# Editing a nanobody against a BFN domain-containing protein

The surface this nanobody covers includes one face of a helix, the loop that follows it, a strand near the start of the chain and a long acidic loop. It belongs to a BFN domain-containing protein from the Bacteroidota/Chlorobiota group. All structures here are computer models, and each effect on binding is predicted from them rather than measured.

Target sequence: MKKKRLEIVGMSYSQSQTGAYALILGSPGEKRRLPIIIGGAEAQSIAMELEKMKPARPLTHDLFKSLADHFMISVKEVLINKFEEGIFFSVLLCEHLGEITEIDSRTSDAVAIALRFNCPIFVDEAILEEAGIVMEDEPIGEDPEADIELPKTRKSKSQYADFTEAQLNEMLKVAIEKENYEEASHLRDELSKRNLE

Starting nanobody: QVQLQESGGGLVQPGGSLRLSCAASGSTIGGRLVGWYRQAPGKQREPVAISFNEDGTGYAEPVKGRFTISRDNAQNKVYLQMNSLKPEDTAVYYCWLRRLSSKPRSWGQGTQVTVSS

The two are predicted to dock like this:
């Protein structure tokens, strides 16, 4: 199982899911990019760390880093190791007192954590083959009207699986504000499904 | 081409307040990183504040609690409210916008802030 190192190419607002962002990962010399839909909170966390800025209060990922540091836990790497139904799965390779543990994580959280530990991010090459898309070096950043087109999940019902109810409610608020009523309808349907239990 | 124009700088006494404004044209600021840097005489340009969308803000340590960044995506403007100003805050303040993290920031021309008795 070969793995490939990725770096953050950038983030862009998602036109396909109001209130969401596309996190773009890539490798030097590689034309394919791995686009990952993430929520606004994770995008904020990543952006703050990339810009070396501190919010007024620690974000969740800052708290994670502080807790890990206090107990001498380090994150050695992140591996994106599964892609199912449009959802990326990652593991954190953690070390404490010489003991190695892998911890399951959403890829958005894993990237935010990797930035704080300054550790490498890898992907199984098979996933890059399946979910990667060829992009021009600057297709998003040089076209002010362009947004990232992301791979659609064939199981559209799971497109919201990585979002909490709170995130879905925020996305719904934004969709209504932007008069994107088709997206608002999809969000209401998802929220209704979660509340019927 | 993105164009950024700062305004609102000036001379103010210590403890005073100023509000900087930055008007963007050629690109919308919605969904994008915007912020402020400053450059004091004889020093390198340093970060001041960042706004990620409507709710996420961050600050450099020396200004935390005194400065507030805000944005108006509909008016395509970025603001920096500066309170409790100190002589150490004397600098040229630059508005910036960044489309992708791997791309250079687009910069404004700067506005002078001088804090002196």
């Amino acid at each position: 199982m070969k793995k490939k190192r990725l770096e953050i190419v950038g983030m862009s607002y998602s036109q396909s899911q109001t209130g969401a962002y596309a996190l773009i990962l890539g490798s030097p010399g590689e034309k394919r990019r791995l686009p990952i839909i993430i929520g606004g909170a994770e995008a904020q966390s990543i952006a703050m760390e990339l810009e070396k800025m501190k919010p007024a209060r620690p974000l969740t990922h800052d708290l994670f880093k502080s807790l890990a540091d206090h107990f001498m836990i380090s994150v050695k790497e992140v591996l994106i190791n599964k892609f199912e139904e449009g959802i990326f799965f990652s593991v954190l390779l953690c070390e404490h007192l010489g003991e190695i543990t892998e911890i399951d994580s959403r890829t958005s959280d894993a990237v935010a954590i990797a930035l704080r530990f300054n550790c490498p991010i890898f992907v199984d090459e098979a996933i890059l083959e399946e979910a990667g898309i060829v992009m021009e070096d600057e297709p998003i950043g040089e076209d002010p009207e362009a947004d990232i087109e992301l791979p659609k999940t064939r199981k559209s019902k799971s497109q919201y699986a990585d979002f909490t109810e709170a995130q879905l409610n925020e996305m719904l608020k934004v969709a209504i504000e932007k008069e994107n009523y088709e997206e608002a309808s999809h969000l209401r349907d998802e929220l209704s499904k979660r509340n019927l239990e | 081409q993105v164009q950024l124009q700062e305004s609102g700088g000036g001379l103010v006494q210590p403890g005073g307040s100023l509000r900087l404004s930055c008007a963007a044209s050629g690109s919308t600021i919605g969904g994008r990183l915007v912020g402020w840097y400053r450059q004091a005489p004889g020093k390198q340009r340093e970060p001041v504040a960042i706004s990620f969308n409507e709710d996420g803000t961050g600050y450099a340590e020396p200004v935390k609690g005194r400065f507030t960044i805000s944005r108006d995506n509909a008016q395509n403007k970025v603001y920096l409210q500066m309170n409790s100003l100190k002589p150490e805050d004397t600098a040229v303040y630059y508005c910036w916008l960044r489309r992708l993290s791997s791309k250079p920031r687009s910069w404004g021309q700067g506005t002078q802030v001088t804090v002196s008795s």

Residues are numbered sequentially along each chain, without an antibody numbering scheme. Each trial edits the running best, initially the starting nanobody, and is compared with it.

## Arg98Ser

What happens when the binder's Arg98 becomes serine? This CDR3 arginine lies against the target's helix residue Glu51 and forms a salt bridge with it. Predicted affinity falls, and the edit is dropped. Serine makes no lasting contact, probably because it has neither the reach nor the charge.

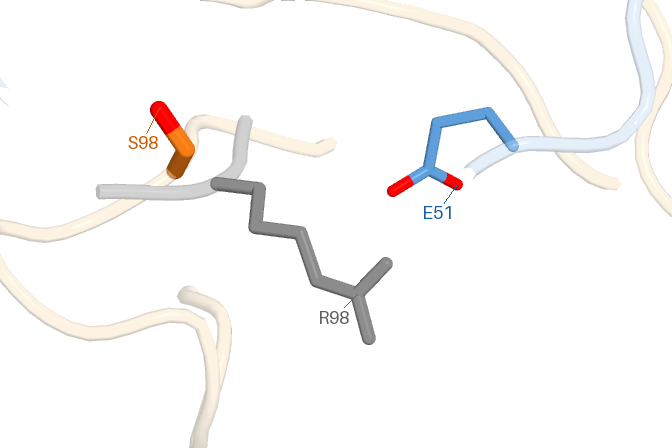
Arg98Ser beside Glu51, with the old side chain gray, the new one orange and target residues blue. Dashes in these pictures mark polar contacts in a single prediction; the discussion ignores those that don't recur across predictions.

## Arg105Ile

How does isoleucine fare at binder position 105? Arg105, also in CDR3, makes its own salt bridge to the target's Glu51. The variant comes out far behind in the prediction and is discarded. It has no reliable modelled pose, though a hydrocarbon side chain would be a poor partner for a carboxylate.

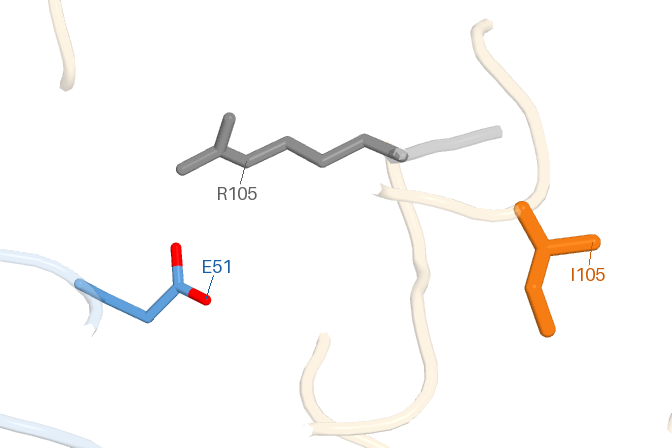
Arg105Ile near the target's Glu51, with the variant laid onto the earlier pose.

## Tyr59Trp

What does a larger ring do at binder position 59? Tyr59 in CDR2 hydrogen-bonds with the target's Lys54, backbone to backbone. The edit is predicted to be tolerated, but brings no gain and is not kept. Tryptophan preserves that bond and rests on the target's Ala56, while the binder's Lys64 loses a hydrogen bond, perhaps an even trade.

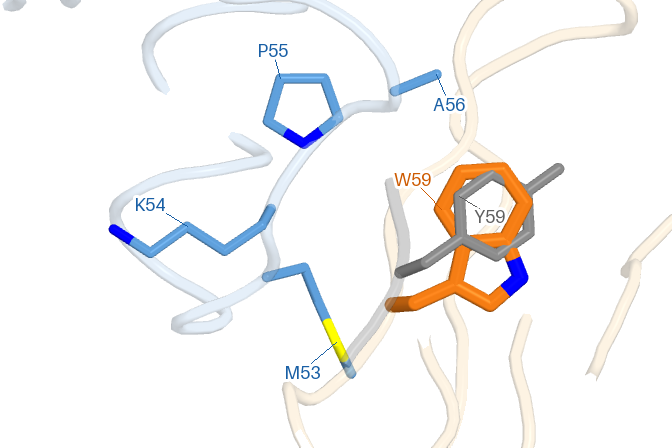
Tyr59Trp with target residues Met53 to Ala56.

## Thr57Ile

What follows when the binder's Thr57 becomes isoleucine? This CDR2 threonine only grazes the target's Gln44, Met48, Pro55 and Ala56. Predicted affinity rises sharply, making this the running best. Isoleucine's own contacts are just as faint and do not explain the gain. The effect may be indirect, since the binder's Leu33, Phe52 and Arg98 now gather against the target's Tyr13.

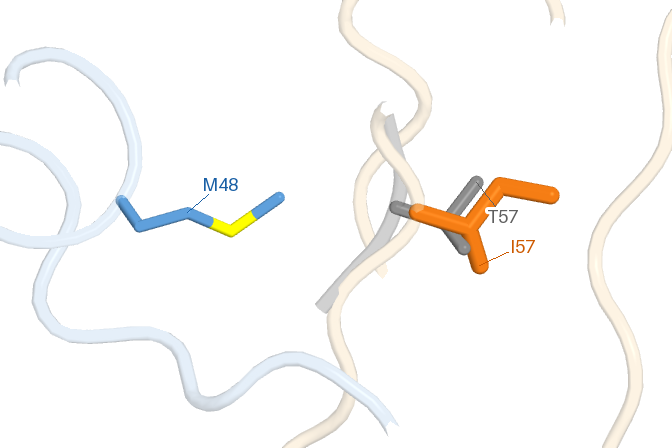
Thr57Ile near the target's Met48.

## Arg32Tyr

How does tyrosine compare with the binder's Arg32? In the running best, this CDR1 arginine forms a salt bridge with Glu145 in the target's acidic loop. The edit is predicted to be very damaging and is left behind. Tyrosine lies against the target's Pro144, but the salt bridge and the packing around the target's Tyr13 disappear, and either loss could matter.

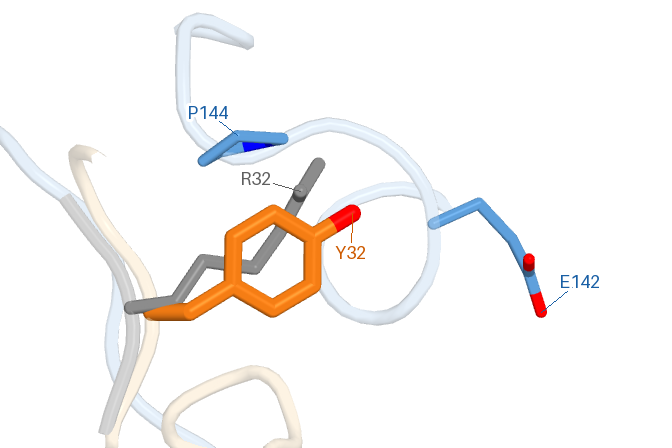
Arg32Tyr with the target's Glu142 and Pro144, the old binder laid onto the new pose.

## Lys103Arg

What comes of exchanging one positive residue for another at binder position 103? Lys103 in CDR3 brushes the target's Glu138 and Ile140. Predicted affinity hardly moves, so lysine stays. Arginine reaches the target's Pro144 and pairs with its Glu179, but the binder's Arg99 and Leu100 lose packing, which may cancel the benefit.

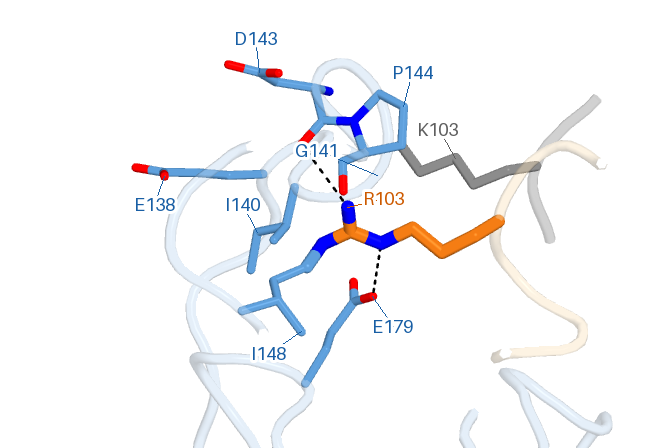
Lys103Arg with target residues including Glu138, Ile140, Pro144 and Glu179.

## Leu100Ile

What if the binder's Leu100 becomes its isomer? This CDR3 leucine sits against the target's Ser12 and Ile148. The variant is far inferior by the score and is set aside. No trustworthy pose emerges, so one can only suspect that branching next to the backbone fits this site poorly.

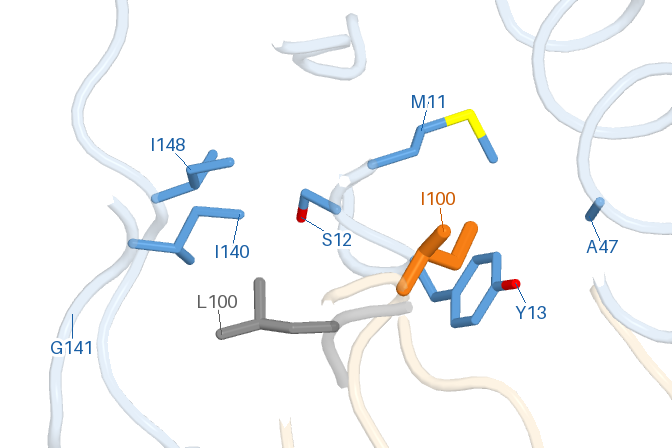
Leu100Ile, laid onto the earlier pose, with target residues including Ser12, Tyr13 and Ile148.

## Arg98Lys

How does lysine serve at binder position 98? Arg98 now leans on the target's Tyr13 as well as pairing with its Glu51. Predicted affinity falls steeply, and arginine is retained. The pose is uncertain, but the serine and lysine results together suggest that this site needs arginine's reach and flat guanidinium group, beyond charge alone.

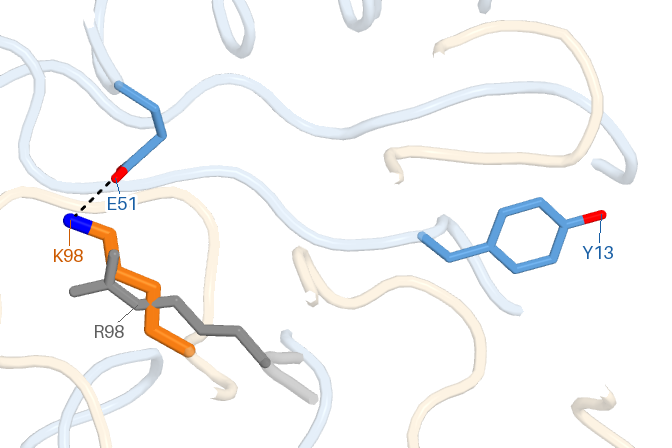
Arg98Lys with the target's Tyr13 and Glu51.

## Leu100Phe

What does an aromatic ring do in place of the binder's Leu100? The leucine still contacts the target's Ser12 and Ile148. The edit is predicted to be advantageous and joins Ile57 in the running best. Phenylalanine keeps those partners and adds the target's Gly10, Met11, Ile24 and Pro139. It probably fills a largely nonpolar hollow more completely, without isoleucine's early branch.

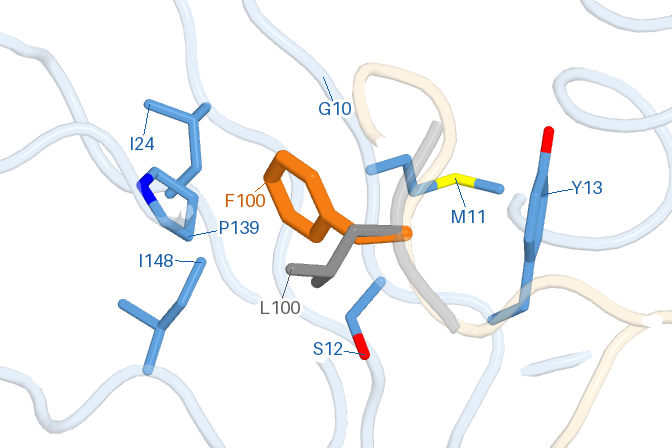
Leu100Phe among the target's Gly10 to Tyr13, Ile24, Pro139 and Ile148.

## Gly56Ile + Lys103Arg

How do isoleucine at binder position 56 and arginine at 103 fare together? Gly56 in CDR2 skims the target's Gln44 and Met48, while Lys103 now touches its Ile140 and hydrogen-bonds to its Pro139 backbone. The pair comes out behind in the prediction and is not adopted.

Ile56 meets the target's Tyr21 and helix, and Arg103 pairs with its Glu138. However, the pose shifts and CDR1 loses its hold on the target's Glu145 and Tyr13. That may outweigh the new contacts, though neither edit can be singled out.

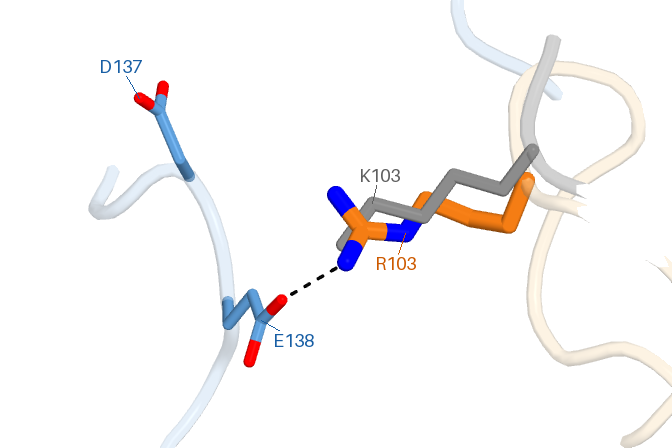
Lys103Arg with the target's Asp137 and Glu138, the old binder laid onto the new pose.

## Ile57Thr + Lys103Arg

What happens when binder position 57 returns to threonine while 103 becomes arginine? Ile57 lightly touches the target's Met48, Pro55 and Ala56, and Lys103 contacts its Pro139 and Ile140. Predicted affinity rises, and both edits enter the running best alongside Phe100.

Thr57 remains peripheral, and Arg103 settles against the target's Ala146. These contacts explain little, and the credit cannot be divided. Isoleucine's earlier advantage may depend on the surrounding sequence.

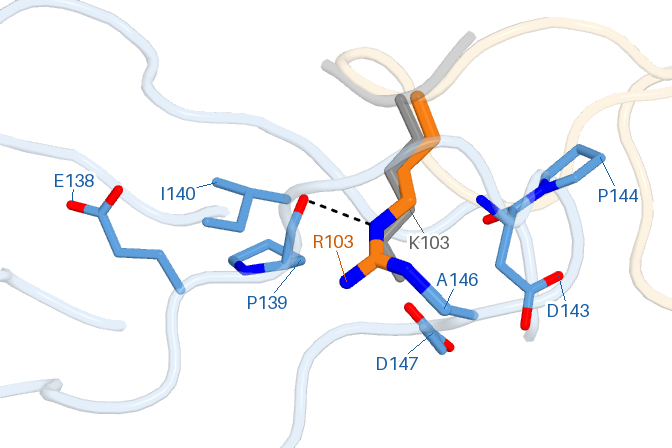
Lys103Arg with target loop residues including Pro139, Ile140 and Ala146.

## Asp55Gly + Gly56Ile

What results from editing the binder's Asp55 and Gly56 together? Both CDR2 residues make glancing contact with the target's Gln44, and Gly56 also with its Met48. The pair comes out level in the prediction, leaving the running best unchanged. Gly55 has no stable partner, while Ile56 nestles against the target's Gln44, Met48 and Leu59, so a loss and a gain may balance.

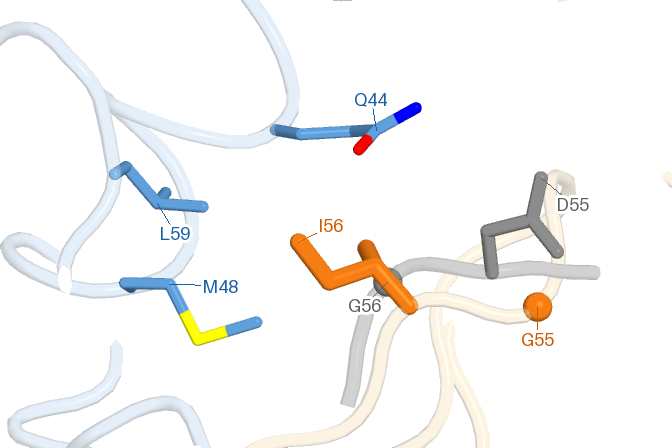
Asp55Gly + Gly56Ile with the target's Gln44, Met48 and Leu59.

## Arg105Tyr

How does tyrosine do at binder position 105? Arg105 still forms its salt bridge with the target's Glu51. The variant is far inferior by the score and goes no further. Tyrosine hydrogen-bonds to Glu51, and the binder's Arg32 loses its own salt bridge. With isoleucine also faring badly, positive charge seems important here.

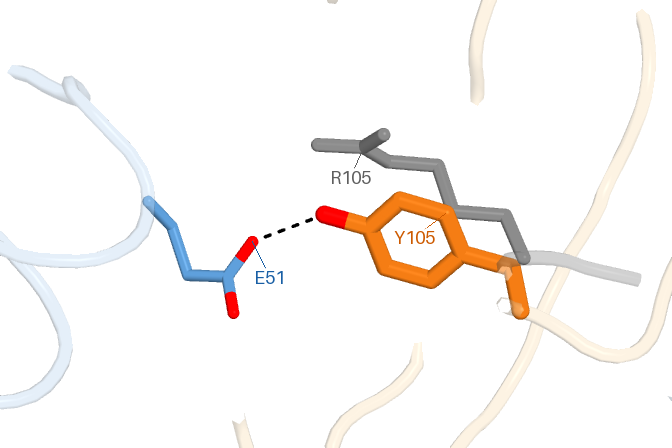
Arg105Tyr beside the target's Glu51.

## Asp55Gly

What does glycine at binder position 55 do alone? Asp55 only just reaches the target's Gln44. Predicted affinity falls a long way, so aspartate stays. Glycine makes no persistent contact, and CDR1 loses contacts with the target's Tyr13, Ser14 and Glu51. Extra flexibility in CDR2 may unsettle the fit. Since the same edit is tolerated with Ile56, that neighbor appears to compensate.

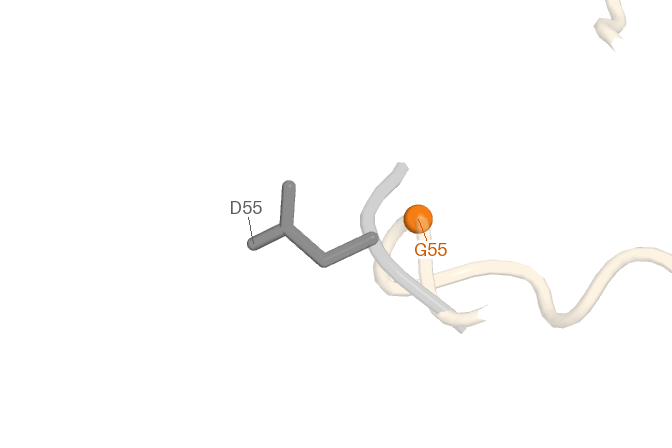
Asp55Gly, with no target residue close enough to be drawn.

## Arg32Tyr + Gly56Ile

What do tyrosine at binder position 32 and isoleucine at 56 do jointly? Arg32 pairs with the target's Glu145, and Gly56 skirts its Gln44 and Met48. The combination is predicted to be tolerated, without improvement, and is not carried forward. Tyr32 finds no regular partner, while Ile56 presses on Gln44. Isoleucine may again offset a loss, but Arg32Tyr was tried alone only on an earlier design.

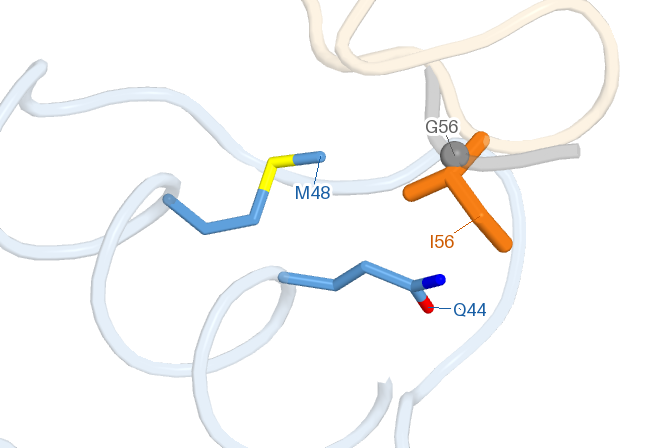
Gly56Ile beside the target's Gln44 and Met48.

## Leu33Tyr

What happens when the binder's Leu33 becomes tyrosine? This CDR1 leucine lies against the target's Tyr13 and Glu51. The edit is predicted to be severely damaging, and leucine remains. Tyrosine contacts the target's Ala47 and Glu51, while the binder's Phe52 and Arg98 also lose touch with Tyr13. The bulkier ring probably disrupts that cluster.

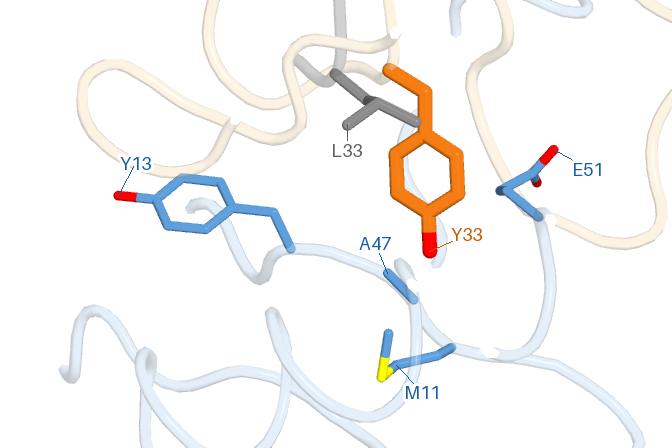
Leu33Tyr with the target's Met11, Tyr13, Ala47 and Glu51.

## Arg99Glu

What does reversing the charge at binder position 99 do? Arg99 in CDR3 pairs with the target's Asp147 and hydrogen-bonds to its Ser14 and the backbones of its Tyr13 and Glu145. Predicted affinity stays about the same, and the edit is not taken up. Glutamate keeps only the backbone bond to Tyr13. The contacts do not explain why so much can be lost at so little cost.

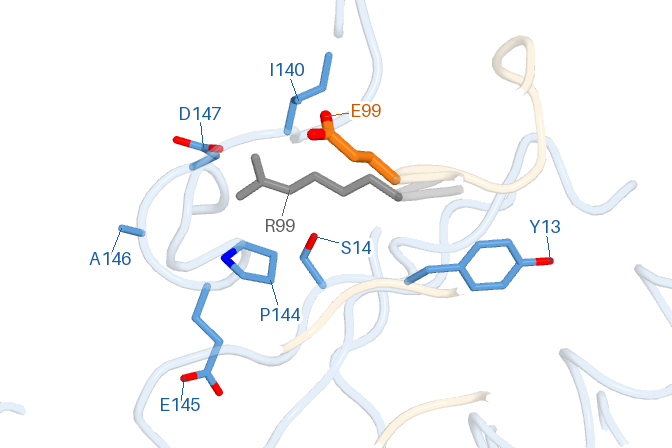
Arg99Glu with target residues including Tyr13, Ser14, Glu145 and Asp147.

## The overall best design

Which design finishes first? It is the one produced by Ile57Thr + Lys103Arg, which differs from the start by Leu100Phe + Lys103Arg. Its modelled interface is confident, and it comes out far ahead of the start in the prediction.

Final nanobody: QVQLQESGGGLVQPGGSLRLSCAASGSTIGGRLVGWYRQAPGKQREPVAISFNEDGTGYAEPVKGRFTISRDNAQNKVYLQMNSLKPEDTAVYYCWLRRFSSRPRSWGQGTQVTVSS

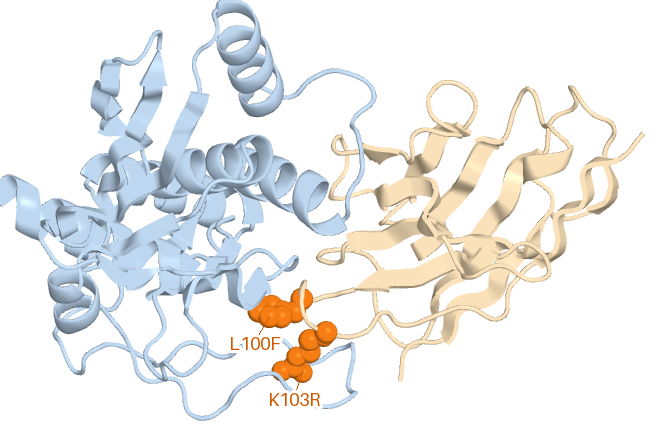
The final complex, with the target pale blue, the binder pale orange and side chains that differ from the start as orange spheres.

## What this target wants from a binder

The predictions favor arginines at binder positions 98 and 105, both facing the target's Glu51. They favor phenylalanine at binder position 100, between the target's early strand and its Ile148, and a compact leucine at binder position 33, which joins Phe52 and Arg98 around the target's Tyr13. The binder's Ile50 and Phe52 cover the helix with nonpolar side chains, though neither was varied.

Binder positions 59 and 99, which bond through their backbones, accept the replacements tried. Preferences at 56, 57 and 103 appear to depend on the other edits present.

The predictions argue against replacing either arginine at the target's Glu51, and against the binder edits Leu100Ile and Leu33Tyr. They also favor keeping the binder's Arg32 and Asp55, whose replacements were tolerated only alongside Ile56.